The target is the small subunit of acetolactate synthase from Pyrobaculum, possibly one domain of it. This subunit regulates the enzyme that starts branched-chain amino acid synthesis. The binder is a nanobody of 120 residues. All structures here are modelled, and whether a swap strengthens, weakens or preserves binding is likewise a computed judgement, not a measurement.

Target sequence: MWRISAILPKSLDGLGRLVAITRRAKVEVLKMTVTTNDMRTYNVVLEIRGEPDEVNWLVAKLDKLPEILSIEQINIGP
Starting nanobody: QVQLQESGGGLVQPGGSLRLSCTASESLKKFTAMGWYRQISGKERELVARIFNYKGVTDYSDSVKGRFTITRDNTKNTVYLQMNSLKRGDTAVYYCNAEEIKGFEVEQIWGQGTQVTVSS

In silico complex, binder last:
Amino acid sequence: MWRISAILPKSLDGLGRLVAITRRAKVEVLKMTVTTNDMRTYNVVLEIRGEPDEVNWLVAKLDKLPEILSIEQINIGP
Amino acid sequence: QVQLQESGGGLVQPGGSLRLSCTASESLKKFTAMGWYRQISGKERELVARIFNYKGVTDYSDSVKGRFTITRDNTKNTVYLQMNSLKRGDTAVYYCNAEEIKGFEVEQIWGQGTQVTVSS
């Protein structure tokens, strides 16, 4: 199981693109949170189940979005 | 515990320049972002400038765009704010800030603040 943490500008268009890319990944989304602490950015956290190659593909695709200010992935176990 | 030490504040005339520095007790690469907020007397603390570590993208408030520049030096664990063309409205306490993602939360770490006064 994996956690992906991304920061992007506070924009529904950018959030929509993140979701659209995630939909194309062959992963199971178990939890998604979207929060803002500064009214300027969204902090998006995904907990997902998937093969390492599919998770790496998802992170690489999200990273190509010009909106992505920060992104990381962490293996959080089974 | 991470600590942030600001320096460089002071008194300056309108149109003048100041450079603020903020040194972290840990590597800057551990933070998602670092930057500067300010508190103008009688107002809430507001973003001035922020740099995101991952891609080096900067975020400026509209009131300082074109006048202020944020930079970082990872070898010195230091972030700088170059403030040019200062206006009386820039008078405030300036706080260094670091952001770190902790699970589902964004944690904020604050310096003690440094006064910037723009007056003739």
């Amino acid at each position: 199981m994996w956690r992906i943490s991304a920061i992007l500008p506070k924009s529904l268009d950018g959030l929509g693109r993140l979701v659209a890319i995630t939909r194309r990944a062959k992963v199971e989304v178990l939890k998604m949170t979207v929060t803002t602490n500064d009214m300027r950015t969204y902090n998006v956290v995904l907990e997902i189940r998937g093969e390492p190659d599919e998770v790496n593909w998802l992170v690489a695709k999200l990273d190509k979005l010009p909106e992505i200010l920060s992104i990381e992935q962490i293996n959080i176990g089974p | 515990q991470v600590q942030l030490q600001e320096s460089g504040g002071g008194l300056v005339q309108p149109g003048g320049s100041l450079r603020l520095s903020c040194t972290a007790s840990e590597s800057l690469k551990k933070f998602t972002a670092m930057g500067w907020y300010r508190q103008i007397s009688g107002k809430e603390r507001e973003l001035v400038a922020r740099i995101f570590n991952y891609k080096g993208v900067t975020d400026y408030s509209d009131s300082v765009k074109g006048r202020f520049t944020i930079t970082r030096d990872n070898t010195k664990n230091t972030v700088y704010l170059q403030m040019n063309s200062l206006k009386r409205g820039d008078t405030a306490v300036y706080y260094c800030n670091a952001e770190e993602i902790k699970g589902f939360e964004v944690e904020q770490i604050w310096g003690q603040g440094t006064q910037v006064t723009v007056s003739s």

Residues are numbered sequentially along each chain, not by an antibody scheme. The site on the target combines three kinds of surface. Strand residues I7, L69 and I71 offer greasy side chains. D38 and R40, in a loop, and D63, in a helix, carry charge. A further strand patch, K31, T33, N43, V45 and E47, mixes polar and greasy groups. The nanobody covers the site mainly with CDR2 and CDR3, with T32 of CDR1 at the edge. Each problem below compares a variant with the parent sequence, meaning the best design up to that point; the first parent is the starting nanobody.

Variant 1: F52L

Problem: State whether F52L, a swap in CDR2, is favourable or unfavourable for binding.

Solution: Unfavourable, and by a large predicted margin, so the parent sequence stays. In the parent, the binder's F52 sits against the target's I7 and L69. With L52 the model no longer places the nanobody reliably, so no new contacts can be read. Leucine is greasy too, but smaller and without a ring, which may leave this patch poorly filled.

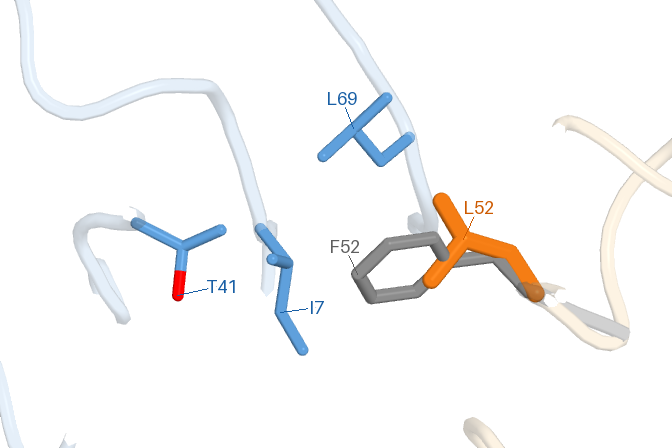
F52L laid onto the earlier design's pose, with the old side chain gray, the new one orange, and target residues I7, T41 and L69 blue. These views use one predicted model apiece and draw its polar contacts as dashes; the text goes by what most predictions agree on, which may be fewer bonds.

Variant 2: Y54K

Problem: Would Y54K, also in CDR2, likely compromise the hold of the binder on the target?

Solution: Unlikely; the predicted hold stays about the same, and the parent sequence is kept. Y54 hydrogen-bonds to the target's D63 and packs against D63, S70 and I71. K54 gives these up for a hydrogen bond to the backbone of I71. That new bond may offset what is lost.

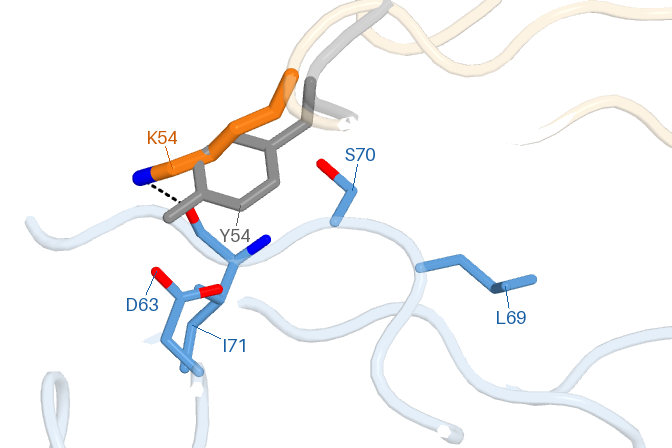
Y54K, with target residues D63, L69, S70 and I71.

Variant 3: R50G and Y54L

Problem: Sort the paired swaps R50G and Y54L into one of three bins: stronger binder, weaker binder, or no change.

Solution: Weaker binder, much weaker by prediction; the parent sequence stays. R50 forms a salt bridge with the target's D38, though it also lies near the like-charged R40. Y54 bonds to D63. Neither glycine nor leucine can replace these polar interactions, a likely reason the model finds no trustworthy pose. The pair does not show which swap costs more.

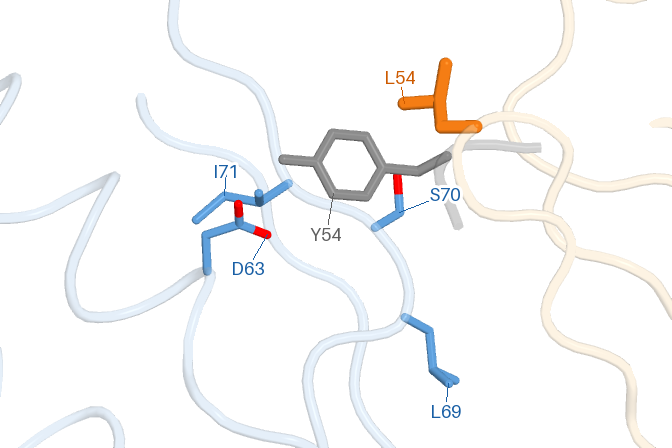
Y54L laid onto the earlier design's pose, with target residues D63, L69, S70 and I71.

Variant 4: R50Y and Y54F

Problem: State whether R50Y together with Y54F is favourable or unfavourable for binding.

Solution: Unfavourable, again with a large predicted loss, and the parent sequence is unchanged. Y50 has no positive charge to pair with the target's D38, and F54 lacks the hydroxyl of Y54, which bonds with D63. Either loss could contribute to the lack of a dependable pose, but the two swaps came together and cannot be separated.

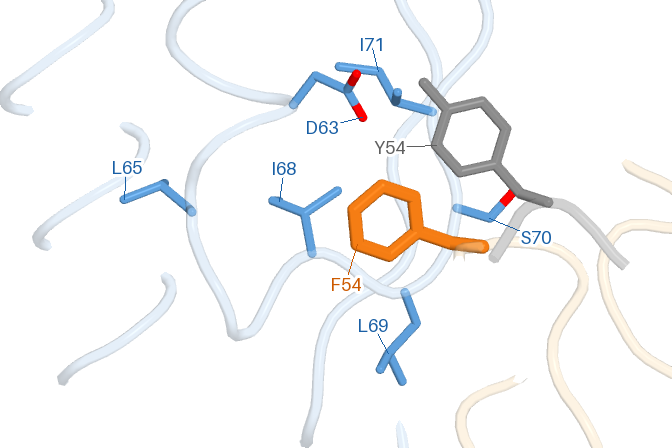
Y54F, with target residues D63, L65, I68, L69, S70 and I71.

Variant 5: K55R

Problem: Would K55R, in CDR2, likely compromise the hold of the binder on the target?

Solution: Unlikely; the hold is predicted to stay about the same, so the parent sequence remains. K55 makes a salt bridge with the target's D63 and hydrogen bonds to the backbone of D63 and I68. R55 keeps all of these and adds the backbone of L65, while the binder's Y54 gains packing on L69. Both side chains are long and positive, which probably explains why they are interchangeable here.

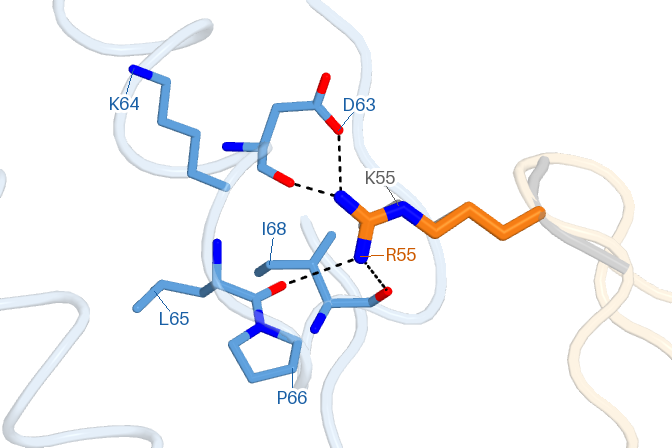
K55R, with target residues D63, K64, L65, P66 and I68.

Variant 6: I101Y

Problem: Sort I101Y, in CDR3, into one of three bins: stronger binder, weaker binder, or no change.

Solution: Stronger binder, by prediction, so I101Y enters the parent sequence. I101 packs on the target's S5 and I7; Y101 keeps I7 and exchanges S5 for N43. Nearby, the backbone of G103 gains a hydrogen bond to N43, while T32 loses its packing on I7 and F104 its packing on E47. Tyrosine's ring and hydroxyl may suit this mix of greasy and polar neighbours better than isoleucine.

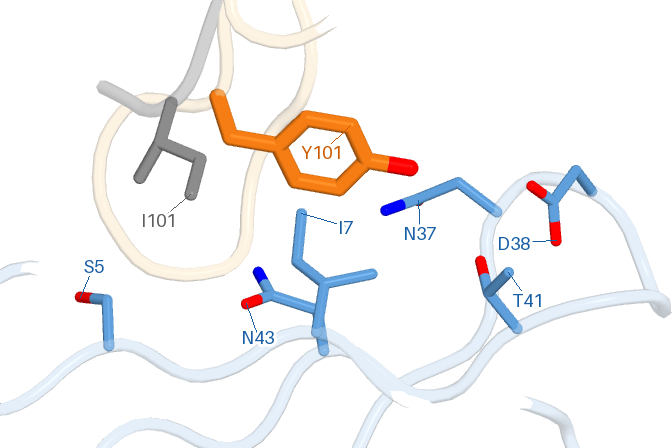
I101Y, with target residues S5, I7, N37, D38, T41 and N43.

Variant 7: Y54D and D59S

Problem: State whether Y54D with D59S, both in CDR2, is favourable or unfavourable for binding.

Solution: Unfavourable, with a large predicted loss; the parent sequence keeps Y54 and D59. Y54 bonds to the target's D63, and D59 forms a salt bridge with R40. D54 would put a negative charge near the negative D63, while S59 cannot form a salt bridge. Both changes look harmful on charge grounds, but the model gives no reliable pose and the pair cannot be split.

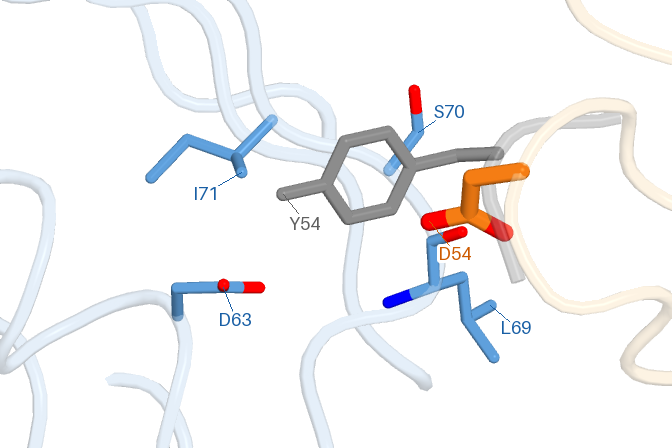
Y54D laid onto the earlier design's pose, with target residues D63, L69, S70 and I71.

Variant 8: T32A

Problem: Would T32A, in CDR1, likely compromise the hold of the binder on the target?

Solution: Yes, the predicted hold is weaker, and T32 stays in the parent sequence. The contacts at position 32 itself do not explain this: threonine and alanine both just graze the target's I7 and S70. Elsewhere K55 loses its salt bridge with D63 and G103 its backbone bond to N43, while Y101 gains a bond to S70. The lost salt bridge may matter most.

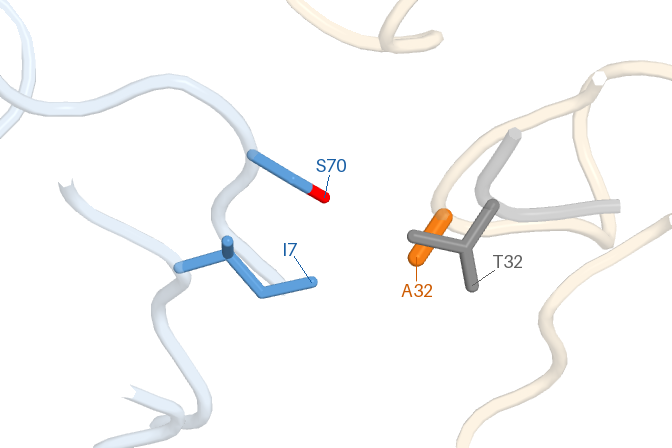
T32A, with target residues I7 and S70.

Variant 9: Y54S

Problem: Sort Y54S into one of three bins: stronger binder, weaker binder, or no change.

Solution: Weaker binder, by prediction, so the parent sequence is retained. Y54 bonds to the target's D63 and packs on D63, L69, S70 and I71. S54 touches only S70, although K55 gains a bond to the backbone of L65. Serine is probably too small to cover the surface that tyrosine does.

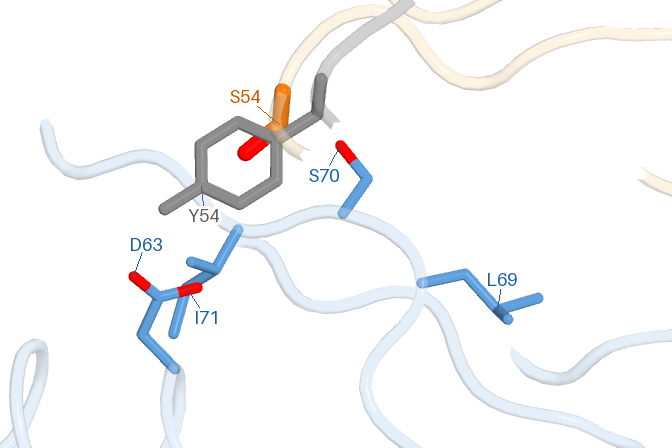
Y54S, with target residues D63, L69, S70 and I71.

Variant 10: E105S

Problem: State whether E105S, in CDR3, is favourable or unfavourable for binding.

Solution: Neither; it is predicted to be about neutral, and the parent sequence stays. Neither E105 nor S105 has a lasting contact with the target, which fits the small effect.

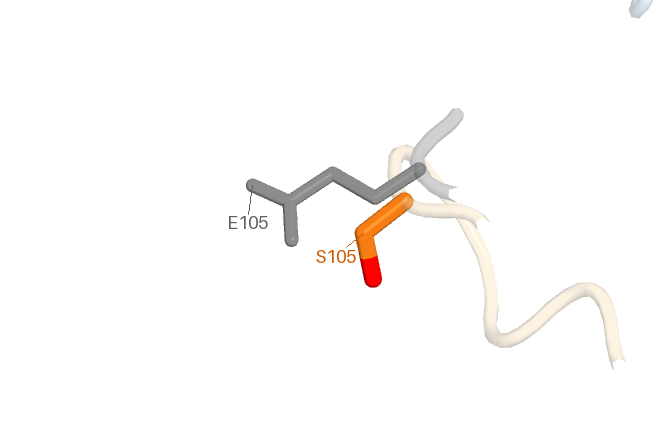
E105S, with no target residue close enough to be drawn.

Variant 11: R50H

Problem: Would R50H, in CDR2, likely compromise the hold of the binder on the target?

Solution: Yes, severely, according to the prediction; R50 remains in the parent sequence. This swap changes position 50 alone. R50 pairs with the target's D38, whereas histidine is shorter and mostly uncharged at neutral pH. Loss of that salt bridge probably contributes to the model's failure to settle on a pose.

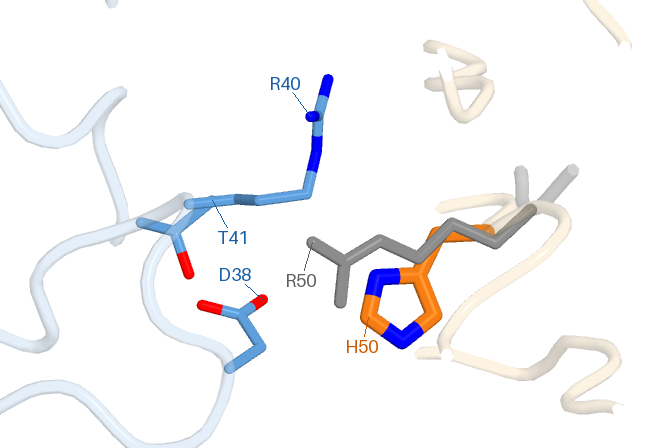
R50H, with target residues D38, R40 and T41.

Variant 12: Q108N

Problem: Sort Q108N, in CDR3, into one of three bins: stronger binder, weaker binder, or no change.

Solution: No change of note is predicted, and the parent sequence keeps Q108. Both side chains are polar and uncharged, and neither makes a steady contact with the target, so little was at stake.

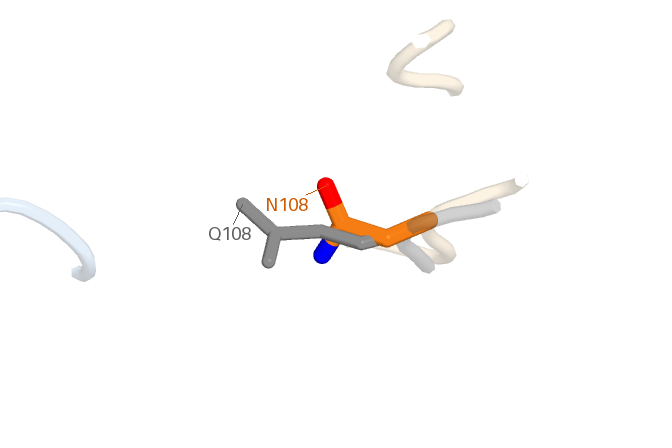
Q108N, with no target residue close enough to be drawn.

Variant 13: D59E

Problem: State whether D59E, in CDR2, is favourable or unfavourable for binding.

Solution: Unfavourable, by prediction, so D59 stays in the parent sequence. E59 preserves the salt bridge with the target's R40, but the neighbouring Y60 loses its backbone hydrogen bond to that same residue. Glutamate has the same charge on a longer side chain, and the extra length may disturb the fit around R40.

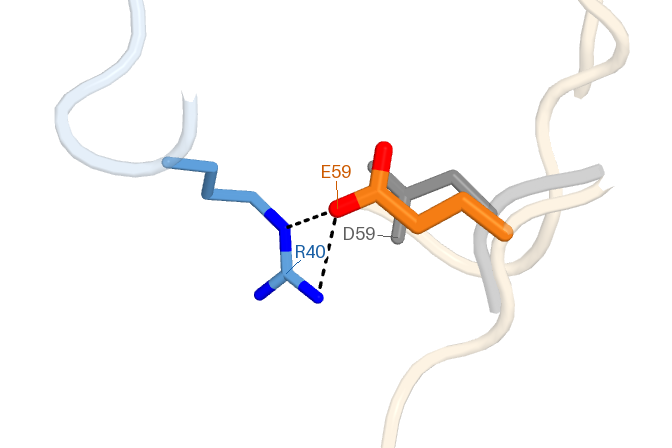
D59E, with target residue R40.

Variant 14: F52W

Problem: Would F52W, in CDR2, likely compromise the hold of the binder on the target?

Solution: Unlikely; the hold is predicted to be about the same, and the parent sequence keeps F52. In this parent F52 packs on the target's L69; W52 packs on L69, I7 and T41. The wider ring system reaches more of the surface, yet the added contact brings no clear predicted gain.

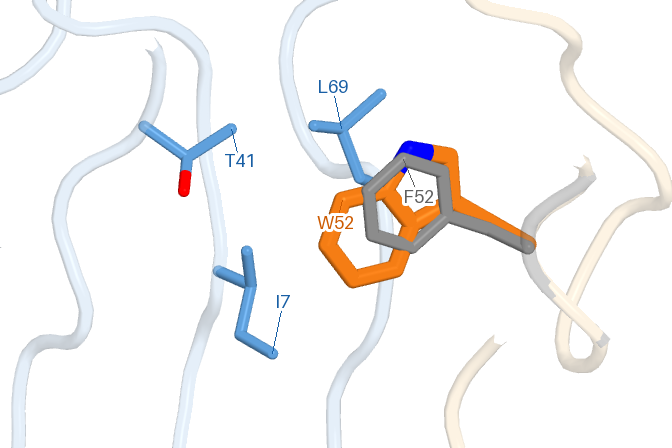
F52W, with target residues I7, T41 and L69.

Variant 15: N53T

Problem: Sort N53T, in CDR2, into one of three bins: stronger binder, weaker binder, or no change.

Solution: Stronger binder, by prediction; the parent sequence now carries I101Y and N53T. Neither N53 nor T53 makes a steady contact with the target, and no other contact shifts. The contacts therefore leave the gain unexplained.

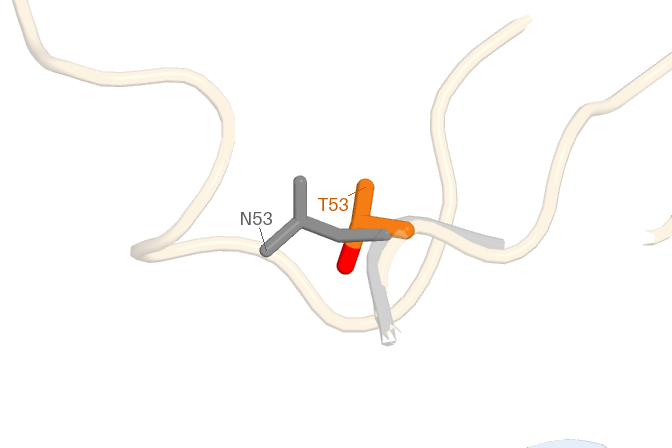
N53T, with no target residue close enough to be drawn.

Variant 16: E105S and V106I

Problem: State whether E105S with V106I, both in CDR3, is favourable or unfavourable for binding.

Solution: Neither; the pair is predicted to be about neutral, and the parent sequence is unchanged. V106 packs on the target's N37, while the larger I106 packs on I7 and N43. Y101 gains S5 and E72 but loses N43, as does the backbone bond of G103. These gains and losses may roughly cancel.

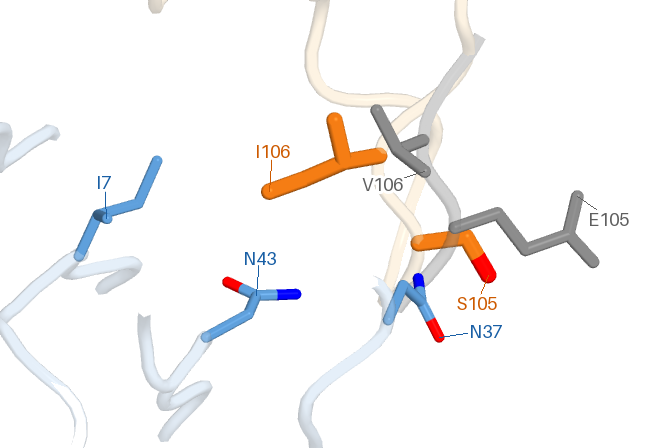
V106I and E105S, with target residues I7, N37 and N43.

Variant 17: Y54H and E100Q

Problem: Would Y54H in CDR2 with E100Q in CDR3 likely compromise the hold of the binder on the target?

Solution: Unlikely; the predicted hold is stronger, and both swaps join I101Y and N53T in the parent sequence. H54 keeps the hydrogen bond to the target's D63 and packing on D63 and S70, losing only I71. Position 100 has no steady contact before or after. T32 gains I7 and S70, while Y101 and G103 lose contacts to N43. Histidine is aromatic and polar, which may suit D63, but the pair leaves the credit undivided.

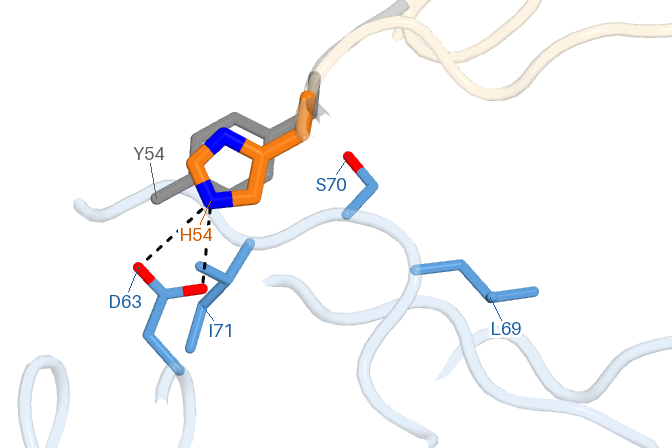
Y54H, with target residues D63, L69, S70 and I71.

Variant 18: Y101R and E105G

Problem: Sort Y101R with E105G, both in CDR3, into one of three bins: stronger binder, weaker binder, or no change.

Solution: No change of note is predicted, so the parent sequence keeps Y101 and E105. Y101 bonds to the backbone of the target's S5 and to S70, and packs on S5, I7 and E72. R101 keeps S5 and E72 and bonds to N43 instead. Arginine's charge may suit the acidic E72, offsetting the lost contacts. Position 105 only grazes the target in either form.

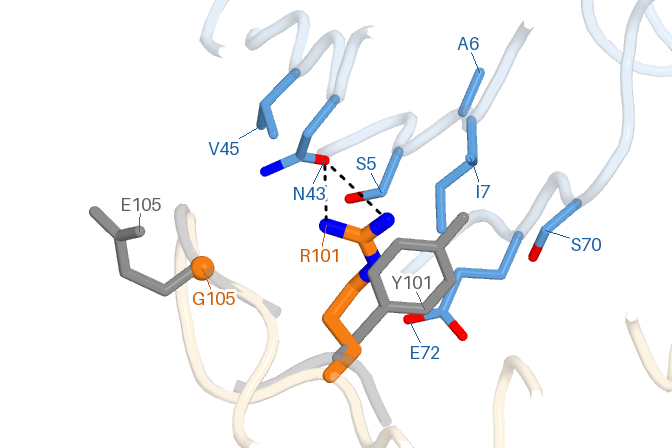
Y101R and E105G, with target residues S5, A6, I7, N43, V45, S70 and E72.

Variant 19: D59Y and G103E

Problem: State whether D59Y in CDR2 with G103E in CDR3 is favourable or unfavourable for binding.

Solution: Unfavourable, with a large predicted loss; the parent sequence stands. D59 forms a salt bridge with the target's R40 that an uncharged tyrosine cannot make. G103 lies lightly against R3 and S5, and glutamate there adds both bulk and charge. No dependable pose emerges, and the two effects cannot be told apart.

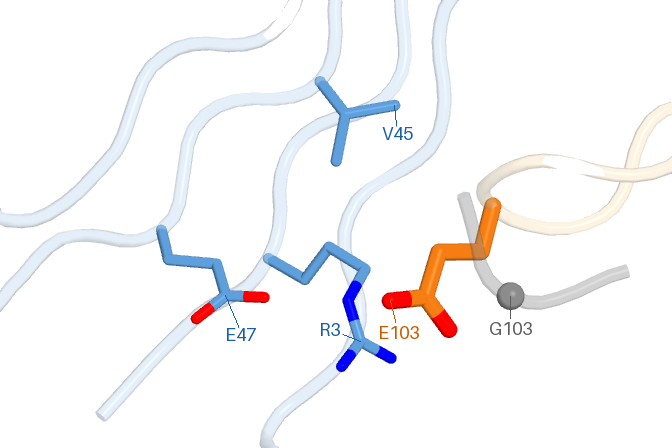
G103E, with target residues R3, V45 and E47.

What the target wants

The best design is the last parent sequence: the starting nanobody with I101Y, N53T, Y54H and E100Q. It is predicted to bind far better than the start, with a confidently modelled interface.

Final nanobody: QVQLQESGGGLVQPGGSLRLSCTASESLKKFTAMGWYRQISGKERELVARIFTHKGVTDYSDSVKGRFTITRDNTKNTVYLQMNSLKRGDTAVYYCNAEQYKGFEVEQIWGQGTQVTVSS

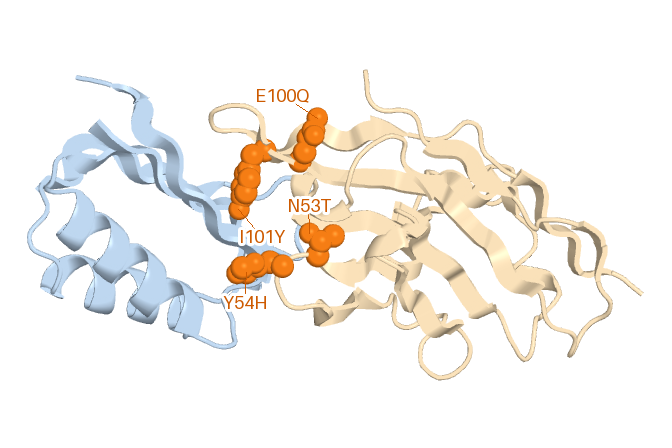
The whole final complex, with the target pale blue, the binder pale orange, and the side chains that differ from the start as orange spheres.

The predictions favor a binder that matches the target's charges and covers its greasy strands. At position 50 they favor arginine facing D38; histidine alone is costly, and glycine and tyrosine fail in pairs. At 59 they favor aspartate facing R40: glutamate keeps the charge but still loses ground, and the uncharged swaps fail in pairs. At 55, a long positive side chain, lysine or arginine, serves D63 and the nearby backbone.

Position 52 wants an aromatic ring against L69, phenylalanine or tryptophan, not leucine. Position 54 favors a side chain with both reach and polarity: tyrosine and lysine rank alike, histidine appears in an improved pair, and serine is too small. Leucine, phenylalanine and aspartate there look risky, though each was tested only alongside another swap. At 101, tyrosine is preferred to isoleucine; arginine holds level, but only when paired with E105G.

Threonine is favored over alanine at 32, and over asparagine at 53, though direct contacts explain neither preference. Positions 105 and 108 tolerate the swaps tried and offer little leverage. Above all, the predictions advise against giving up the charge pairs with D38 and R40, or shrinking the side chains that cover L69 and S70.